# Substitutions in a minibinder against a histidine phosphatase family protein

The target is a histidine phosphatase family protein from Gammaproteobacteria.

Target sequence: MDCLGRRSVLKQLYFVRHGQTEWNAIRRMQGHQNSDLSDLGKQQADVNGKLLSDFNIQTLYVSPLGRTRQTAEIINNHLNLTPFFDERIKEWDCGDWSGHHYDDVTSNWAEEWQALMSDRFNYRGPNCENFPDMRGRVIPFLEELQVQDEQNITIISHGMIGRVMMSYLLEFDEQQSVSFQQPNDVVFRVTLDEDAKELCHFIGGDGPYPGAT

Starting binder sequence: MSEVEILLRLMDDFDFPDLEAIRRLERWARRLDRGSLSEEERRELEEDLEEARVAFDGYALFYQ

Co-folded model of the target and the binder:
Amino acid sequence: MDCLGRRSVLKQLYFVRHGQTEWNAIRRMQGHQNSDLSDLGKQQADVNGKLLSDFNIQTLYVSPLGRTRQTAEIINNHLNLTPFFDERIKEWDCGDWSGHHYDDVTSNWAEEWQALMSDRFNYRGPNCENFPDMRGRVIPFLEELQVQDEQNITIISHGMIGRVMMSYLLEFDEQQSVSFQQPNDVVFRVTLDEDAKELCHFIGGDGPYPGAT
Amino acid sequence: MSEVEILLRLMDDFDFPDLEAIRRLERWARRLDRGSLSEEERRELEEDLEEARVAFDGYALFYQ
Repeated sequence: MDCLGRRSVLKQLYFVRHGQTEWNAIRRMQGHQNSDLSDLGKQQADVNGKLLSDFNIQTLYVSPLGRTRQTAEIINNHLNLTPFFDERIKEWDCGDWSGHHYDDVTSNWAEEWQALMSDRFNYRGPNCENFPDMRGRVIPFLEELQVQDEQNITIISHGMIGRVMMSYLLEFDEQQSVSFQQPNDVVFRVTLDEDAKELCHFIGGDGPYPGAT
Repeated sequence: MSEVEILLRLMDDFDFPDLEAIRRLERWARRLDRGSLSEEERRELEEDLEEARVAFDGYALFYQ
């Protein structure tokens, strides 16, 4: 233990997903494309913003995609912070599948889809990222974040990239990483304290509940 | 919550469309409420749960 008074080890990282979007509601893959929040998505964002207002959030990081910007505006009505946008926490780049409906992808790319389902961690769909690709862009972001003085930090991002970040922090193996899911109304909190790492979650503003959903 | 109940909640949250998969898991949830499983039942549950999870994880990619 060094000077005891200058530990940067306690962090409370709140991983927040954007609210439901119009394309979520109709099962259309977004990736780096975008659609507006649905009415439900706006409600989810407001509930999550109200929840976060109880936790002395000092810093707000936001993916620059439209749906996370819209979510952040709603959440920030409760936090009144200056958001920092970071390209490294944009959603999984789903390449050629972006903009396509579930039926289109599973029929028109059936072999590629089956290959992905057989190796969710390493397989790259057509012009898509895999988990290692996403880790490569988020690890530097997370390392920069961990050395800052601020302890209570919100990260507004997406379902895939959010779990890539949390899986790295929590040292999940490949199977844990691909099985981990975040509904739009769930906020995860990762606590980092020296060698201790803890995960809890809030559902619809209620919690904390231990572990993953 | 059991793994079955967790997956059913996720399927509901994501509006998973495969009603047969949902009903199969709902039957397992009711069976688990009644007591412990035999070895044969446990193996069958593990197979059904794995199949359902793979299908759901693929579908959930469209909710990102």

All structures and binding outcomes here are computed rather than measured.

## 1. D13A and Q64N

The D13A/Q64N candidate is predicted to gain affinity over the starting binder. In the binder's first helix, Ala13 keeps Asp13's contact with target Pro183 but removes a negative charge near target Asp185, probably easing repulsion. At the C-terminus, Asn64 trades Gln64's hydrogen bond to the target's Met160 backbone for bonds to the Gln30 and Gly31 backbone, and its own backbone adds one to target Arg67. Either substitution could be responsible. Both enter the template, the best design so far, on which each new candidate is built.

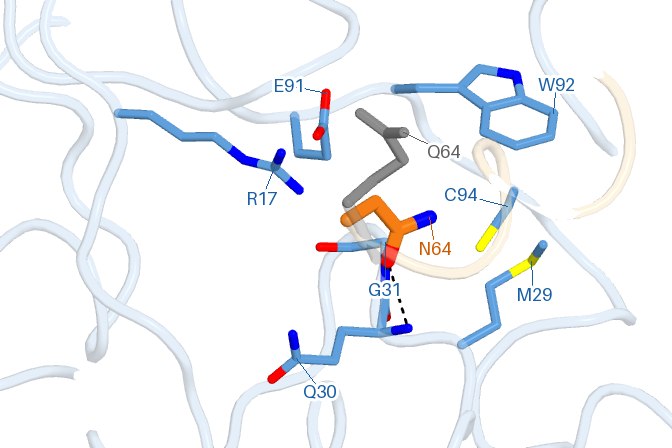
Q64N, with the old side chain in gray, the new one in orange, and target residues including Gln30, Gly31 and Glu91 in blue. These views use one predicted model apiece and draw its polar contacts as dashes; a bond that most other predictions lack is treated as absent in the text.

## 2. D57Y and F62W

If the binder takes on D57Y and F62W, both in its third helix, its modelled engagement with the target is impaired. Tyr57 reaches target Ser179, Phe180 and Thr213 but gives up Asp57's salt bridge to target Arg120. Trp62, although larger than phenylalanine, loses target Val105 and Trp113. Either loss may outweigh the new contacts.

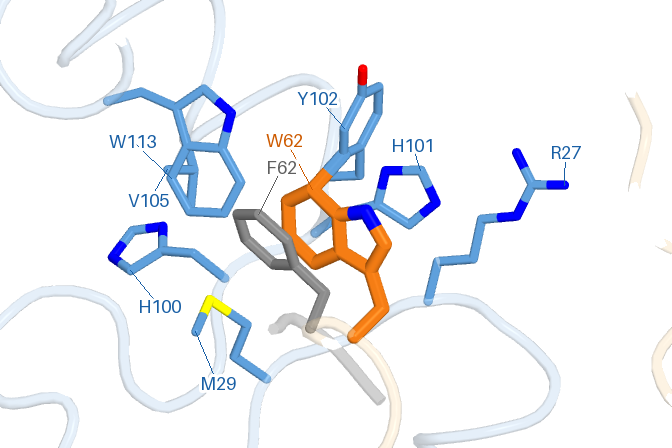
F62W among target Arg27, Met29, Tyr102, Val105 and Trp113.

## 3. L10N and V54Y

Taken together, L10N and V54Y appear to favor predicted binding. Leu10 rests against target Gln181 and Pro183, which Asn10 only grazes. In the third helix, Val54 has no lasting partner, whereas the longer Tyr54 reaches target Met117, a plausible gain because aromatic rings pair well with methionine. Binder Arg9 also forms a salt bridge with target Asp185. Both substitutions join the template.

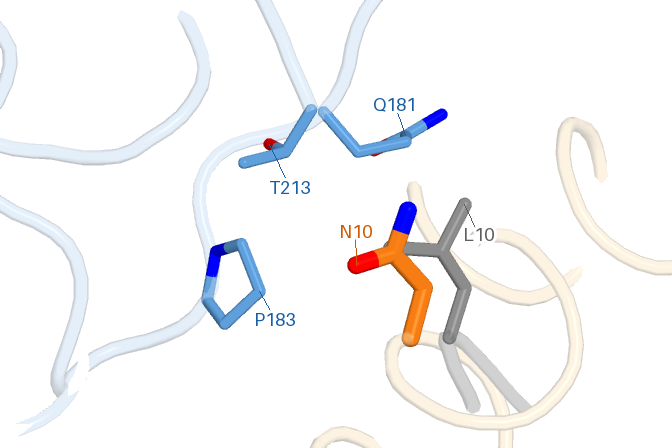
L10N beside target Gln181, Pro183 and Thr213.

## 4. D15M and Y59F

Here D15M and Y59F keep computed binding about steady. Met15, in a binder loop, loses aspartate's salt bridge to target Arg27 but retains the backbone hydrogen bond and touches target Ala25. Phe59 loses tyrosine's hydrogen bond to the same arginine while its ring stays against it. These polar contacts may be dispensable, or the new packing may compensate. The template is unchanged.

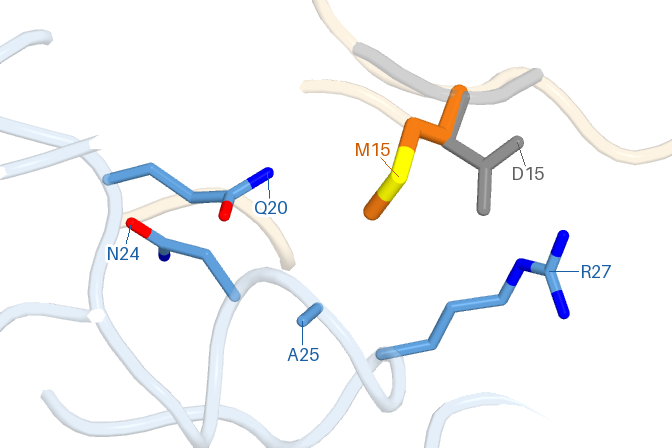
D15M near target Gln20, Asn24, Ala25 and Arg27.

## 5. A13L and Y54V

The A13L/Y54V candidate is expected to lose affinity. Ala13 sits against target Pro183, while the bulkier Leu13 merely brushes it and nearby residues. Returning to Val54 removes the contact with target Met117. The template may need a small residue at 13, a long one at 54, or both.

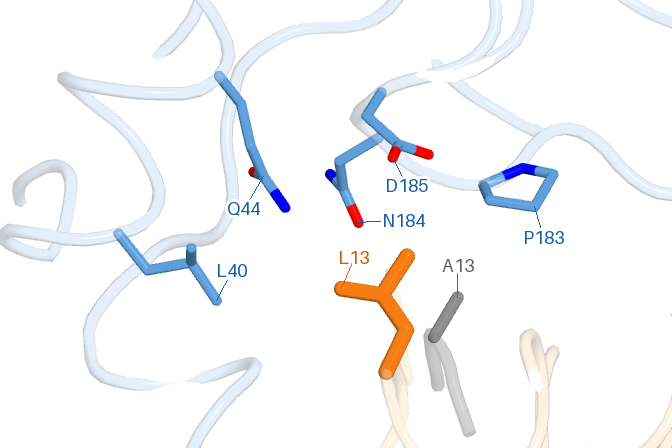
A13L near target Leu40, Gln44, Pro183 and Asp185.

## 6. F14V and Y54L

With F14V and Y54L, the binder's engagement is predicted to suffer. Phe14 lies against target Gln182 and Pro183, whereas Val14 only skims target Arg27. Leu54 fails to hold Tyr54's contact with target Met117. Both replacements are hydrophobic, which suggests that reach and shape matter beyond greasiness.

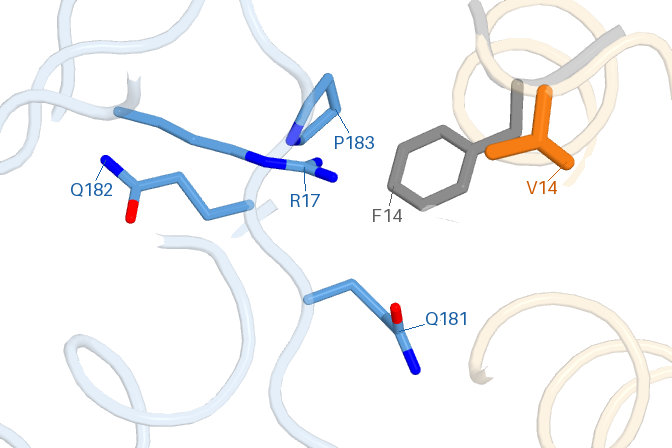
F14V with target Arg17, Gln181, Gln182 and Pro183.

## 7. Y54L and N64Q

As a pair, Y54L and N64Q appear to disfavor modelled binding. Leu54 again leaves target Met117 without a steady partner at this position. Gln64, like Asn64, hydrogen-bonds to target Gln30, Gly31 and Arg67, so position 54 is the likelier cause, although binder Asp15 also loses its salt bridge.

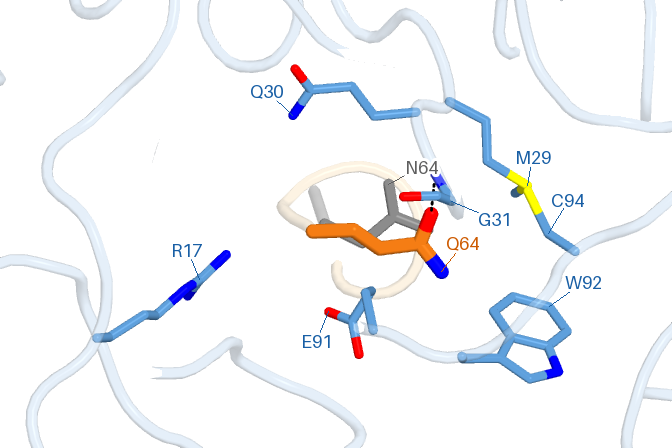
N64Q among target Gln30, Gly31, Glu91 and Trp92.

## 8. F62T and Y63L

Here F62T and Y63L sharply lower predicted binding. Phe62 spans a largely hydrophobic target patch of Met29, Tyr102, Val105, Thr106 and Trp113, and the short Thr62 misses Val105 and Thr106. In the binder's tail, Leu63 lacks Tyr63's hydrogen bond to target Gln20. Binder Asp15 also loses both links to target Arg27, so several losses probably add up.

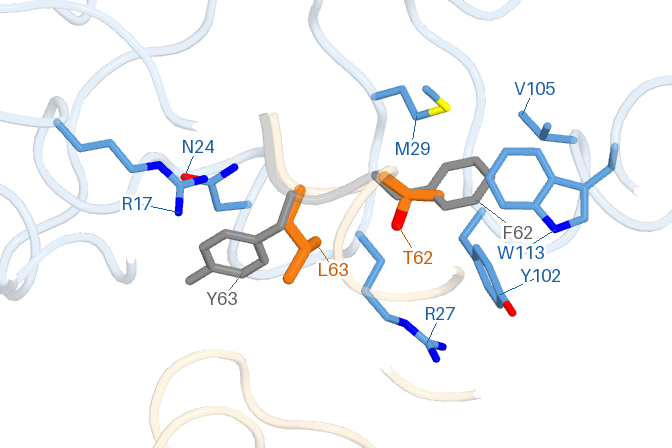
F62T and Y63L with target Asn24, Arg27, Met29, Tyr102 and Trp113.

## 9. N10L and N64S

The N10L/N64S candidate is computed to lose affinity. Leu10 regains packing against target Gln181 and Pro183, and Ser64 retains Asn64's bonds to target Gln30, Gly31 and Arg67. The contacts do not explain the decline, and the template keeps both asparagines.

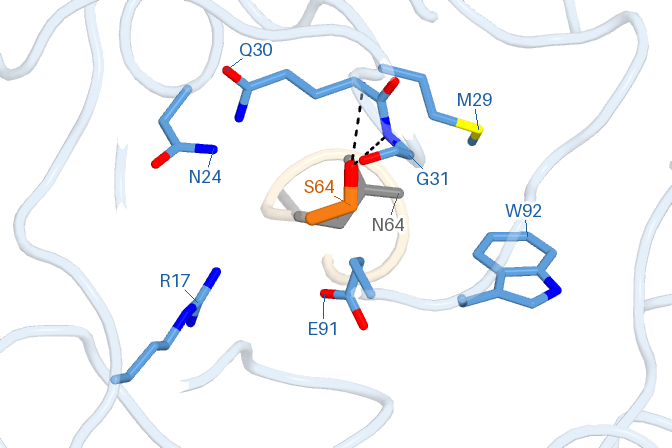
N64S beside target Gln30, Gly31, Glu91 and Trp92.

## 10. F14R and F56L

If the binder takes on F14R and F56L, its engagement is expected to be severely impaired. In the template, Phe14 and Phe56 together cover the target loop from Gln181 to Pro183. The candidate cannot be placed reliably, so its contacts are unknown. Losing two rings and introducing a charge could both disrupt this packing.

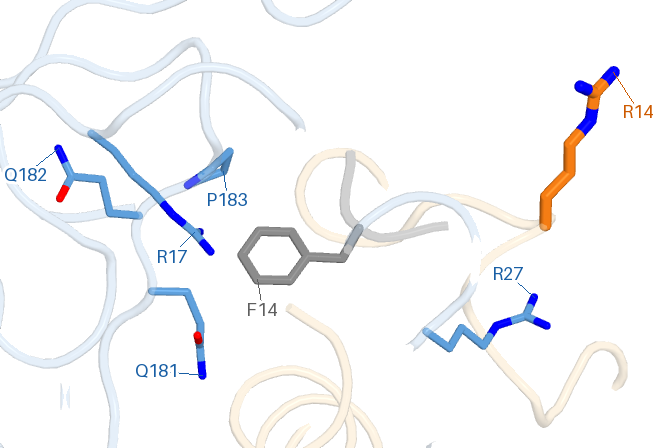
F14R laid onto the template's pose, near target Arg17, Arg27, Gln182 and Pro183.

## 11. R9K and L61K

Together, R9K and L61K appear to strongly disfavor predicted binding, and no dependable bound arrangement emerges. Lys9 preserves the charge that Arg9 offers target Asp185. Lys61 is the more drastic change, putting a charge where Leu61 meets the target's hydrophobic Trp113 and Leu116. That makes it the likelier cause, though it is not tested alone.

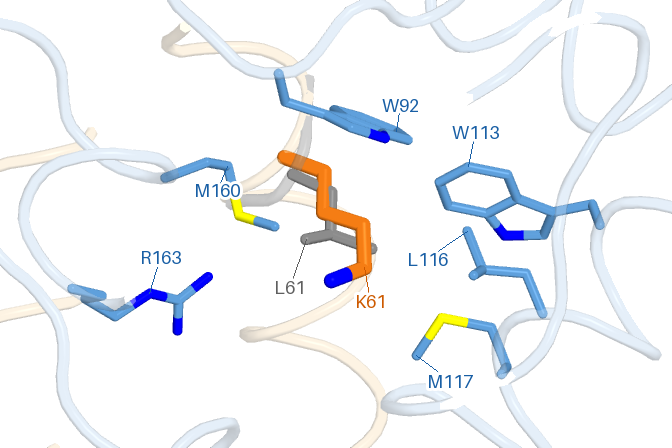
L61K among target Trp92, Trp113, Leu116 and Met117.

## 12. Y54I and Y63E

Here Y54I and Y63E lower computed binding. Ile54 scarcely reaches target Met117. Glu63 gains salt bridges to target Arg17 and Arg27, but Tyr63's bond to target Gln20 disappears, as do binder Asp15's links to Arg27. The two acidic residues may be competing for one arginine.

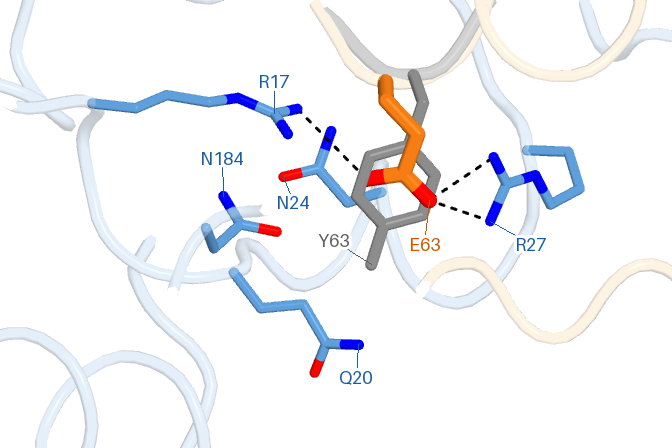
Y63E with target Arg17, Gln20, Asn24 and Arg27.

## 13. F62M and Y63P

The F62M/Y63P candidate is predicted to lose a great deal of affinity, and its position on the target is uncertain. Met62 replaces the ring on the hydrophobic patch with a flexible chain. Pro63 removes the side chain that bonds to target Gln20 and constrains a backbone that bonds to target Arg17. Proline may distort the tail, but this pair cannot separate the two effects.

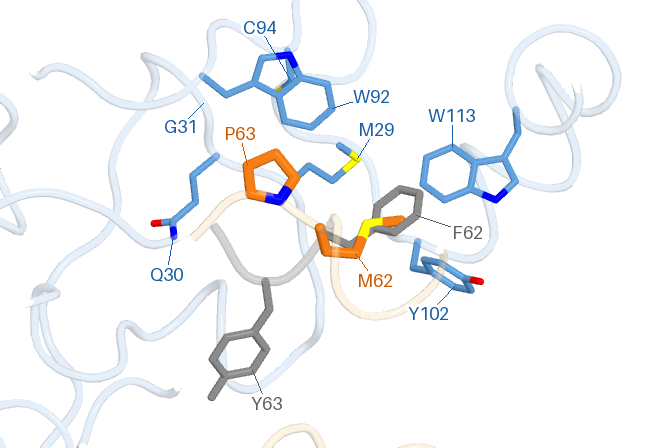
F62M and Y63P near target Met29, Trp92, Tyr102 and Trp113.

## 14. Y54F and D57P

With Y54F and D57P, modelled engagement is greatly impaired, leaving no trustworthy placement. Phe54 retains a ring like the one that meets target Met117. Pro57 cannot reproduce Asp57's bonds to target Arg120 and Gln181, and it may kink the third helix, so it is the more plausible cause.

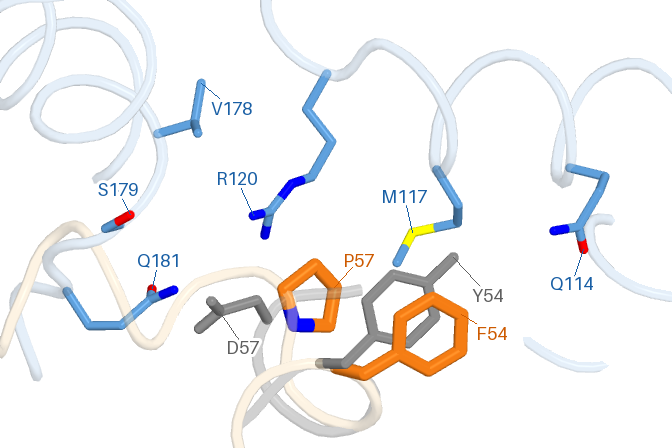
D57P and Y54F laid onto the template's pose, near target Met117, Arg120 and Gln181.

## 15. S2E and F62M

Taken together, S2E and F62M appear to favor predicted binding. Neither Ser2 nor Glu2, in the first helix, holds a target contact. Met62 covers the same patch as Phe62, and the backbones of binder residues 62 and 63 gain hydrogen bonds to target Tyr102. Methionine's flexibility may allow this fit, though Glu2 could contribute indirectly. The result also points to proline as the problem in candidate 13. Both substitutions are kept.

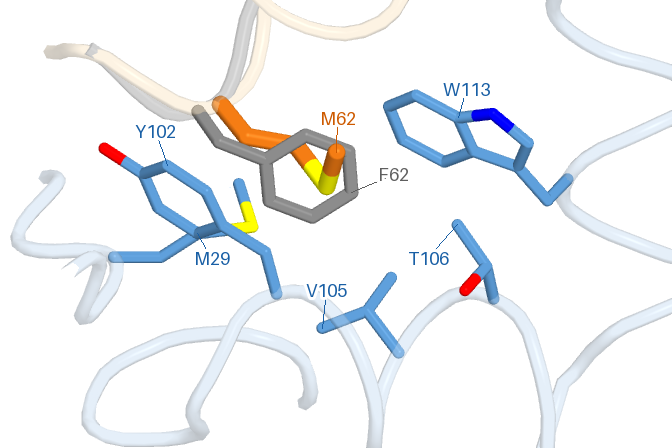
F62M against target Met29, Tyr102, Val105, Thr106 and Trp113.

## What the target wants from a binder

Candidate 15 is the best design overall, carrying S2E, L10N, D13A, V54Y, F62M and Q64N. It is predicted to bind far better than the starting binder, with a confidently modelled interface.

Final sequence: MEEVEILLRNMDAFDFPDLEAIRRLERWARRLDRGSLSEEERRELEEDLEEARYAFDGYALMYN

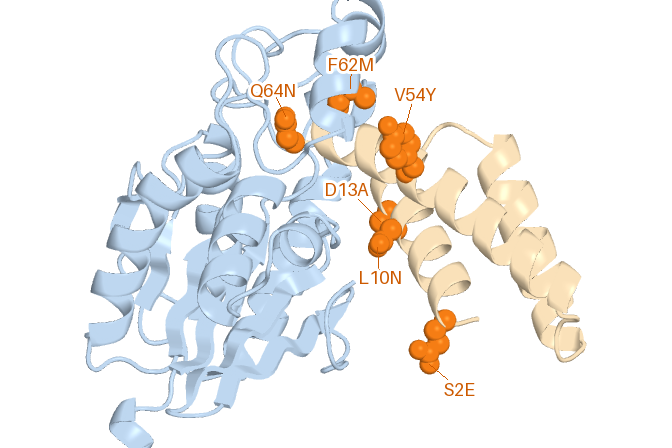
The final complex, with the target in pale blue, the binder in pale orange, and side chains that differ from the start as orange spheres.

Because substitutions come in pairs, preferences at single positions are inferences. In the binder's third helix, the predictions favor Tyr54 against target Met117, an aromatic residue at 56 against target Gln181, and an acidic one at 57 for target Arg120. They also favor hydrophobic Leu61 and a long, flexible Met62 around target Trp113. In the tail, Tyr63 and Asn64 supply hydrogen bonds through both side chain and backbone.

In the first helix, the favored pattern is positive Arg9 and small, neutral Ala13 near target Asp185, with Asn10 and aromatic Phe14 by target Pro183. Binder Asp15 and Tyr59 engage target Arg27 but tolerate methionine and phenylalanine together.

The predictions disfavor aliphatic residues at 54, replacing the rings at 14, 56 or 63, charge at 61, threonine or tryptophan at 62, and proline at 57 or 63.